Editing a minibinder against a Kitasatospora STAS domain-containing protein

The target is a STAS domain-containing protein from Kitasatospora.

Target sequence: MTVSEESRPPALDVSLRPGAGDVVLDAAGDLDQTTGPLLSAAVESVLDTPAVPGKLVVDMSRVAFCDSGGLNALIRAHLRAREAGSELHLLRPTAPVAALLRRTGVDQVLLVGPDPAAAFTQEGMPGFA

Starting binder sequence: SLKERVIRILYRNEEDMYRALERIENSSSPERRRLRRELRRHIRILRRTIRELENGDLSDDEALYAFQDFFEKFNDFWDIKFELEDDDDLFAPA

Predicted structure:
Amino acid sequence: MTVSEESRPPALDVSLRPGAGDVVLDAAGDLDQTTGPLLSAAVESVLDTPAVPGKLVVDMSRVAFCDSGGLNALIRAHLRAREAGSELHLLRPTAPVAALLRRTGVDQVLLVGPDPAAAFTQEGMPGFA
Amino acid sequence: SLKERVIRILYRNEEDMYRALERIENSSSPERRRLRRELRRHIRILRRTIRELENGDLSDDEALYAFQDFFEKFNDFWDIKFELEDDDDLFAPA
């Protein structure tokens, strides 16, 4: 059955960055309620191993769109990481995504950095004021 | 602590929700009556969550889970809140 193999690119891509010292997932596209499961699956694949990393990084620099459904997926991923004994860190949210994180207060709960304005001076450890 | 940050965020959101209610209290449209009911429901959930956190029995992990649950129940509210904050025409006097 090879008459047609049609594959549409998903609105969100989440891929493991090769060769990084930390485990890094590169996210690109739209993060919303429909695509959130793609983020969840990628996070699960990293965490469902005997050698759970102490730190998991999601690079958000190519996430062009995020809404409240997307933030919910990020919060779920953060909780999953903590339950596994890991820490999820979000890097380089775009300006609109960073603004959404601030307006909701989610930036006070998640480990986000670096700030585009370079105001964040700690390495994303828990307990920031 | 993470629990203390979660509590502060929830109190800020409670204040924001009461301000949102004030902004739509003079509207009598059926859409705005539904919106007021939804906001009041979310406030009730929020206040319960704050009480549970302040009673001091939750760990930081349990507080984060409570925050996630609150945020999930509030998905519709966040969209409404941002629309209310960004669209002056919704609140223009008749």
């Amino acid at each position: 059955m090879t008459v047609s193999e049609e594959s549409r690119p998903p609105a969100l891509d989440v891929s493991l960055r090769p060769g990084a010292g930390d485990v890094v997932l590169d996210a690109a596209g739209d993060l919303d309620q429909t695509t959130g499961p793609l983020l969840s699956a990628a996070v699960e694949s990293v965490l469902d191993t005997p050698a759970v990393p102490g730190k998991l990084v999601v690079d958000m620099s190519r996430v062009a769109f995020c809404d409240s459904g997307g933030l919910n997926a990020l919060i779920r991923a953060h909780l999953r990481a903590r339950e596994a004994g890991s820490e999820l860190h979000l890097l380089r949210p775009t300006a609109p995504v960073a603004a959404l994180l601030r307006r909701t207060g989610v930036d006070q709960v998640l480990l986000v950095g670096p700030d585009p304005a370079a105001a964040f001076t700690q390495e994303g450890m828990p307990g920031f004021a | 602590s993470l629990k203390e940050r979660v509590i502060r965020i929830l109190y800020r959101n409670e204040e924001d929700m009461y301000r949102a209610l004030e902004r739509i209290e003079n509207s009598s449209s059926p859409e705005r009556r539904r919106l007021r009911r939804e906001l009041r429901r979310h406030i009730r959930i929020l206040r319960r969550t704050i009480r549970e956190l302040e009673n001091g029995d939750l760990s930081d992990d349990e507080a984060l889970y409570a925050f996630q649950d609150f945020f999930e129940k509030f998905n519709d509210f966040w969209d409404i809140k941002f629309e209310l904050e960004d669209d002056d025409d919704l609140f223009a006097p008749a």

All structures and effects on binding described here were computed, and none has been tested by experiment.

With E72A/N75S in place, the binder was predicted to match the starting design, which remained the baseline. Binder E72, on helix 3, had packed against target N72 and formed a salt bridge with target R76, whereas alanine only grazed N72. Serine lost the faint contacts of binder N75 with target Q33, S68 and G69. The salt bridge may have been worth little, as is common for charge pairs exposed to water.

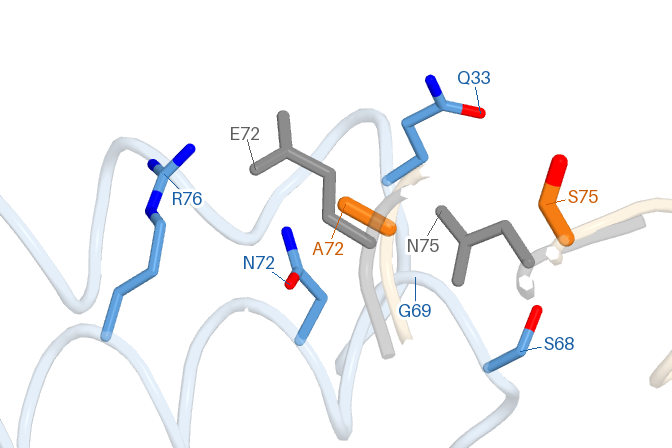
E72A/N75S beside target Q33, S68, G69, N72 and R76, with old side chains gray, new ones orange and target residues blue. The close-ups each come from a single predicted structure, whose polar contacts are dashed; only those that persist from model to model count as bonds in the text.

The R5W/F82I mutant was expected to be a far worse binder. Binder R5, on helix 1, had hydrogen-bonded to the backbone of target Q108, and binder F82, on helix 3, had packed against target L100, R103 and T104. The mutant could not be placed reliably on the target, so its contacts were unknown. Replacing a flexible donor with a bulky ring, or shrinking an aromatic contact, could each have been responsible.

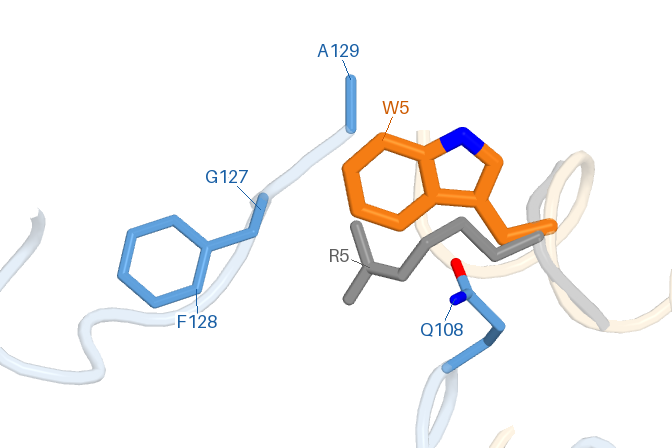
R5W laid onto the baseline pose, with target Q108, G127, F128 and A129.

The W78M/E85D substitutions reduced predicted affinity. Binder W78 had spanned target S68 and T104, but the narrower methionine reached only S68. Aspartate, one carbon shorter than binder E85, gave up the salt bridge to target R103. Binder Q68 and F71 also lost contacts with target N72, and a new hydrogen bond from binder R8 to target Q108 apparently did not compensate.

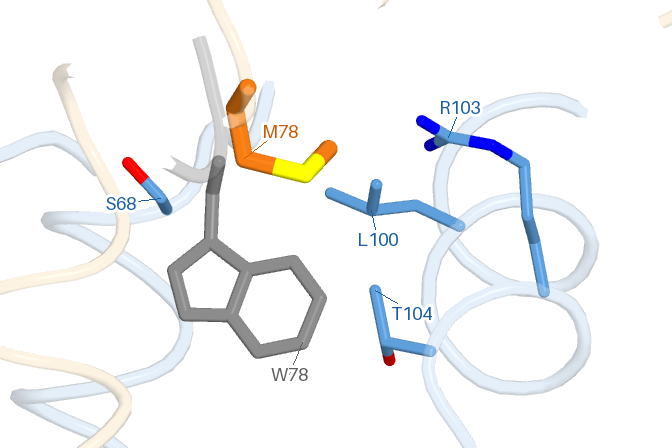
W78M with target S68, L100, R103 and T104.

For L64K/D86R, the predicted binding outlook was strongly negative. Binder L64 had rested on target H78 and L79, and binder D86 had paired with target R103. No dependable pose emerged for the mutant. One edit brought charge to a largely nonpolar contact and the other turned an attractive charge into a repulsive one, so either was a plausible cause.

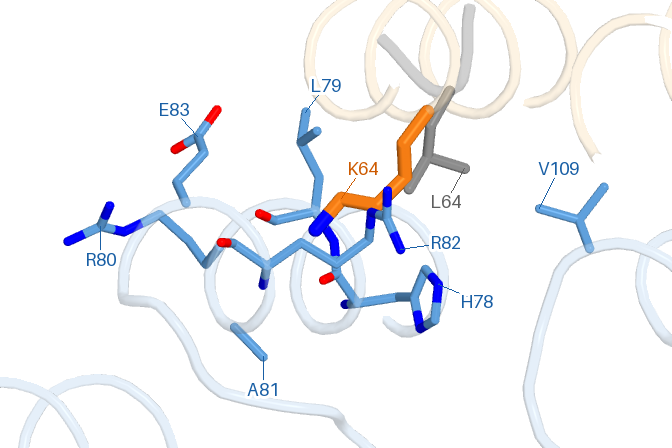
L64K laid onto the baseline pose, with target H78, L79, R82, E83 and their neighbors.

F70Y/P93I moved predicted binding upward, and this mutant became the baseline. Neither position touched the target steadily, before or after. However, binder N75 now made hydrogen bonds with target S68 and the backbone of G69. The edits may have subtly changed how helix 3 sat, although the contacts did not reveal how, or which edit mattered.

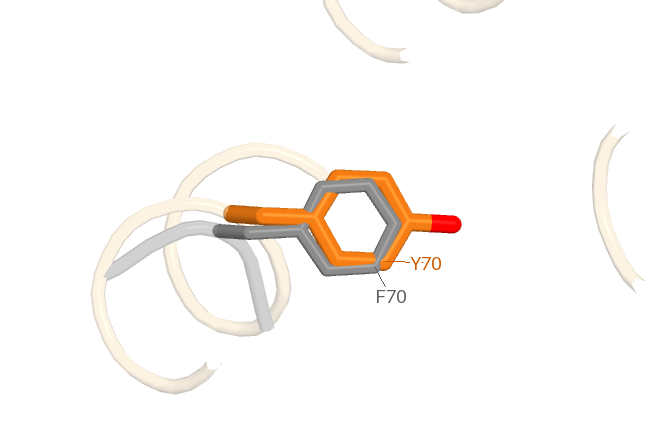
F70Y, with no target residue close enough to be drawn.

Within the binder, the L2F/D86N change decreased computed affinity. Phenylalanine at binder position 2 packed on target V109, just as leucine had. Asparagine kept roughly the shape of binder D86 without its charge, and the salt bridge to target R103 faded to a slight touch. That lost pairing was the more visible explanation, though L2F was not tested alone.

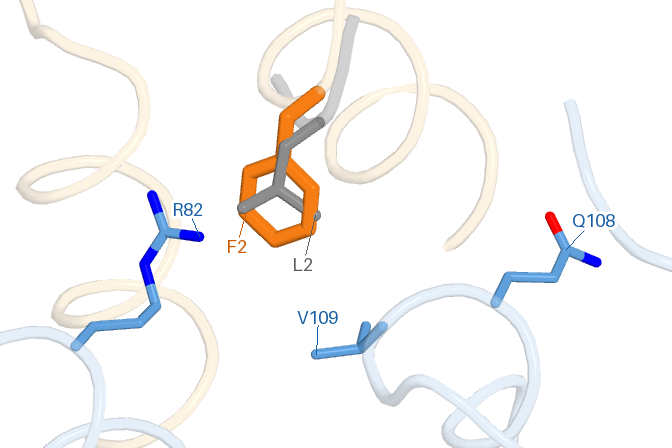
L2F with target R82, Q108 and V109.

Carrying D60E/D86G, the binder was expected to underperform the baseline. Binder position 60 only brushed target R82 with either acid. Glycine at binder position 86 removed the salt bridge to target R103, and its flexibility may also have loosened the helix. Together with the D86N result, this suggested that the negative charge there was useful.

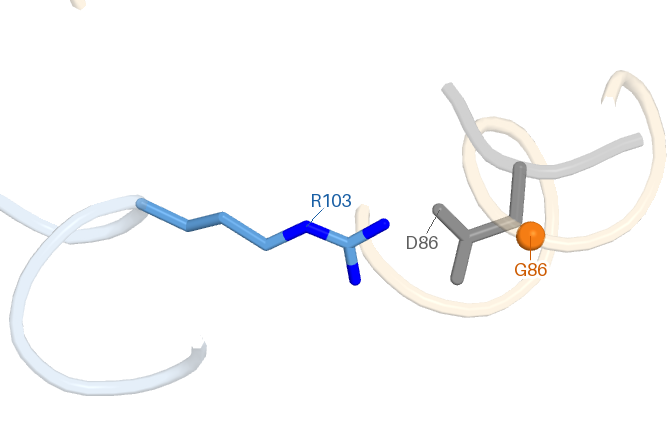
D86G with target R103.

R5K/D60Q was predicted to make a worse binder. Lysine kept the charge of binder R5 but lost its packing and backbone hydrogen bond at target Q108, perhaps because it is shorter and lacks arginine's broad set of donors. Glutamine at binder position 60 lost a marginal contact with target R82. The hydrogen bond from binder R12 to the backbone of target R102 also disappeared, leaving helix 1 with less to hold it.

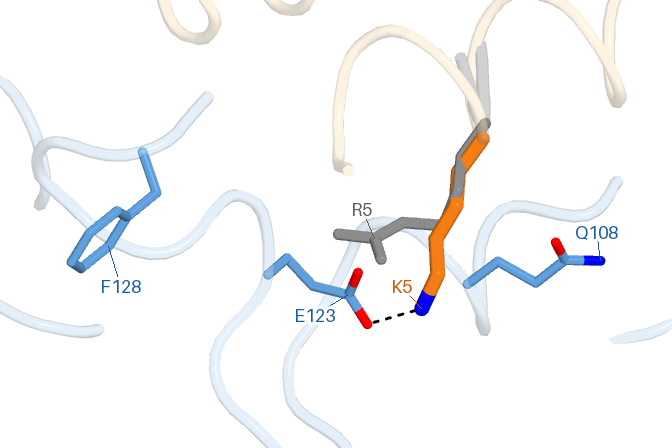
R5K with target Q108, E123 and F128.

The I9V/F67Y substitutions enhanced modeled affinity and were both carried into the baseline. Valine at binder position 9 kept isoleucine's packing on target G105 and Q108 and added V109. Binder V6 also reached V109, and binder N13 hydrogen-bonded to the backbone of target T104, as though the smaller side chain let helix 1 settle closer. Tyrosine at binder position 67 kept target I75 and V109 but lost V106, while binder L64 lost its packing on target R82. The gains lay along helix 1, which pointed toward valine without proving it.

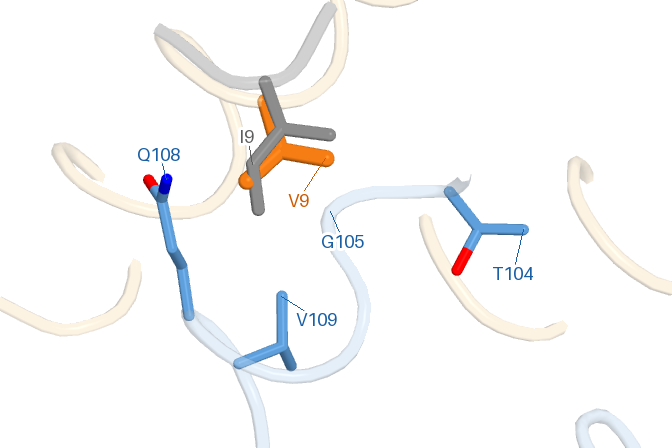
I9V with target T104, G105, Q108 and V109.

The computed outlook for V9A/L64V binding was negative. Alanine at binder position 9 retained target Q108 but no longer reached G105 or V109. Valine at binder position 64 still packed on target H78 and L79, although it favors helices less than leucine does. Binder R5, R8 and R12 all gained contacts with target Q108, evidently too little in return. Position 9 seemed to have a preferred size, with alanine falling below it.

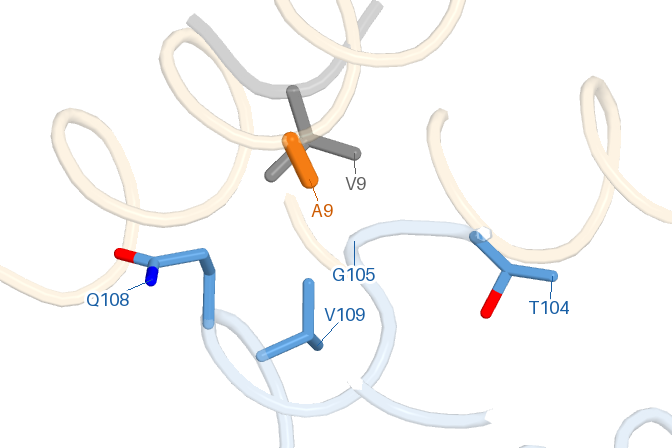
V9A with target T104, G105, Q108 and V109.

D16N/F74L sent predicted binding in neither direction, and the baseline was kept. Binder D16 had only skimmed target R103, and asparagine made no lasting contact, nor did either residue at binder position 74. Binder F82 exchanged packing on target R103 for S68, binder Q68 left target L79, and binder N75 lost its backbone hydrogen bond to target S68. Small rearrangements like these need not change the overall outcome.

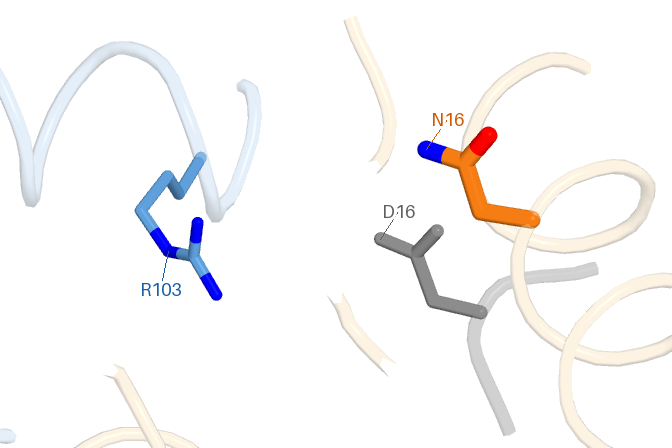
D16N with target R103.

Introducing E72Y/F82K decreased the binder's predicted affinity. Tyrosine at binder position 72 lost the salt bridge to target R76, and lysine at 82 abandoned the patch formed by target L100, R103 and T104. Hydrogen bonds from binder N75 and D79 to target S68 went too, as did the pairing of binder E85 with target R103. Since the mutant with E72A had been neutral, F82K was the likelier cause: it replaced a nonpolar ring with a positive charge beside an arginine.

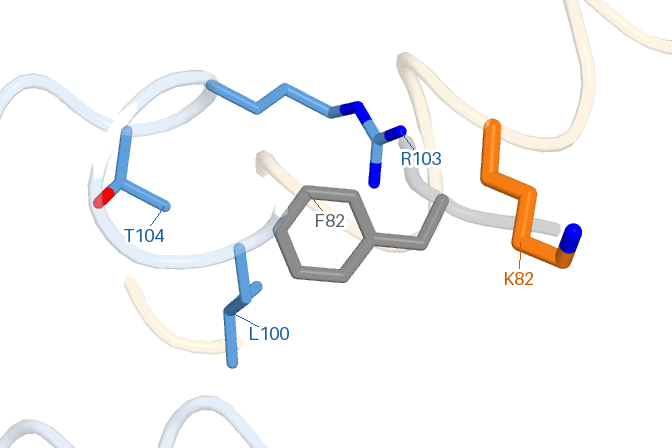
F82K with target L100, R103 and T104.

With N13L/Y65L, the binder was predicted to fall short of the baseline. Leucine at binder position 13 packed on target T104 but could not reproduce asparagine's hydrogen bond to its backbone. Leucine at binder position 65 kept target L79 but lacked the hydroxyl that tyrosine had offered to target E83. At both sites, nonpolar contact seemed a poor substitute for a well-placed polar group.

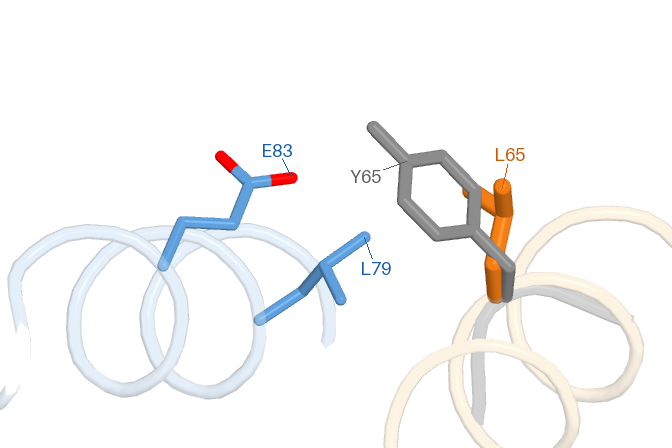
Y65L with target L79 and E83.

The L2Q/W78Y mutant was predicted to bind less well. Binder L2 had been making only slight contact, whereas glutamine hydrogen-bonded to target H78 and the backbone of V109, and joined binder L64 in packing on target R82. Yet binder R5 and N13 lost their hydrogen bonds to the target backbone, and binder Q68 left target L79. Tyrosine at binder position 78 kept target T104 but lost S68. Like methionine, it covered only part of the surface that tryptophan had spanned.

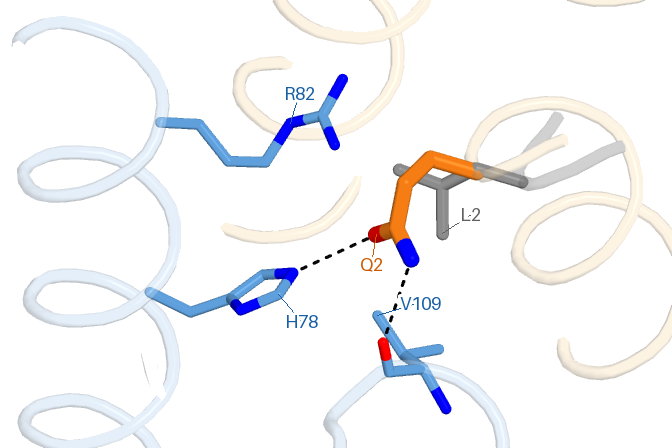
L2Q with target H78, R82 and V109.

The L2E/F71I substitutions lowered the estimated affinity. Glutamate at binder position 2 gained a salt bridge to target R82. Binder F71, however, had packed against target S68, L71, N72, I75 and V106, and isoleucine retained only I75. Binder L64 and Q68 picked up contacts with target R82 and N72, respectively, while binder R5 and D79 lost hydrogen bonds. A charge pair at the edge apparently could not pay for the loss of central aromatic packing.

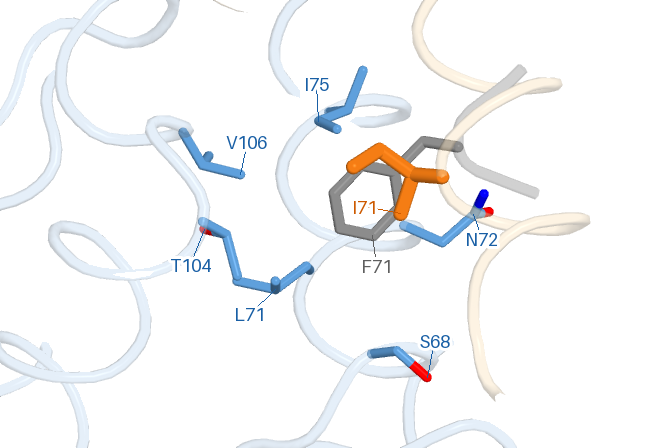
F71I with target S68, L71, N72, I75, T104 and V106.

For M17F/Y67F, the modeled binding outlook was positive, and the mutant became the baseline. Restoring phenylalanine at binder position 67 recovered target V106 alongside I75 and V109, a nonpolar patch that plausibly suits a ring without a hydroxyl. Binder position 17 had no steady target contact with either residue, though an indirect contribution remained possible. The gain came despite the loss of the hydrogen bond between binder D79 and target S68, and it hinted that the earlier F67Y had been a passenger beside I9V.

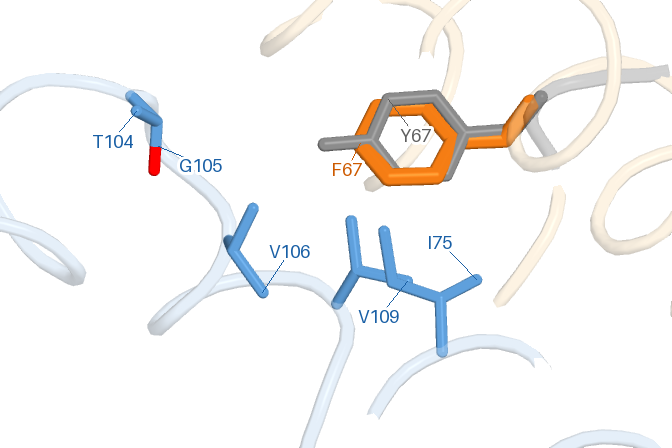
Y67F with target I75, T104, G105, V106 and V109.

F82K/D86R drove predicted binding sharply downward. Lysine at binder position 82 lost the packing on target L100, R103 and T104 and a backbone hydrogen bond to R103, and merely grazed target F65. Arginine at binder position 86 lost the salt bridge to R103, which probably repelled both new positive charges. Binder F71 and N75 also lost contacts with target N72, although N75 gained packing on target S68.

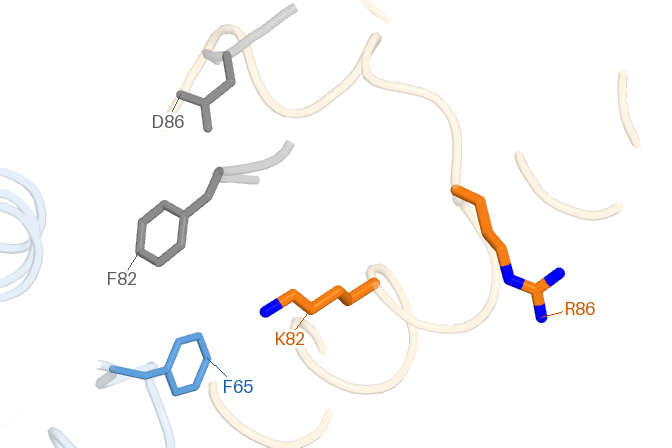
F82K/D86R, with the old binder laid onto the new pose and target F65 drawn.

The best design overall was the baseline reached with M17F/Y67F, which differed from the start by I9V/M17F/F70Y/P93I. It was predicted to bind far better than the starting design, with a confidently modeled interface.

Final binder sequence: SLKERVIRVLYRNEEDFYRALERIENSSSPERRRLRRELRRHIRILRRTIRELENGDLSDDEALYAFQDYFEKFNDFWDIKFELEDDDDLFAIA

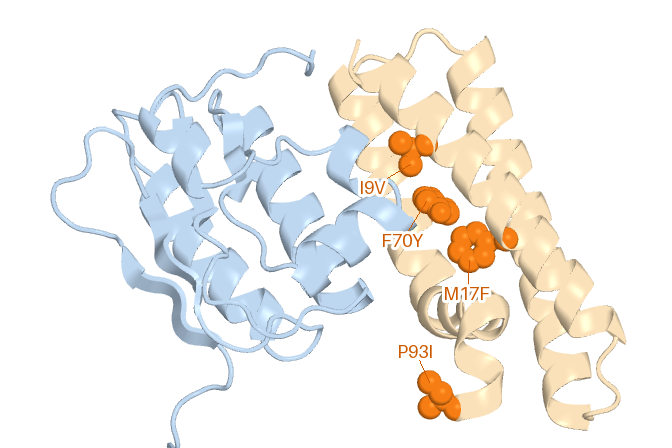
The final complex, with the target pale blue, the binder pale orange and side chains that differ from the start as orange spheres.

Because edits came in pairs, the preferences at single positions are inferences. Along helix 3, the predictions favored large aromatic side chains: binder F67 against target I75, V106 and V109, binder F71 across target S68, L71, N72, I75, T104 and V106, binder W78 over target S68 and T104, and binder F82 on target L100, R103 and T104. They also favored keeping binder L64 and Y65 near target L79, and the acidic binder E85 and D86 opposite target R103. Binder D61 paired with target R82 but was never varied, while binder E72 and N75 made polar contacts in the final model yet had tolerated replacement in the starting design.

Along helix 1, the predictions favored a compact valine at binder position 9 against target G105, Q108 and V109, with binder R5, R12 and N13 hydrogen-bonding to the target backbone at Q108, R102 and T104. They disfavored shrinking the aromatic contacts, removing the charge at binder position 86, placing positive charge at binder 64, 82 or 86, and trading established contacts for new ones at binder position 2. Binder F17, Y70 and I93 came with predicted gains and are worth keeping, although none touched the target steadily and their roles remained unexplained.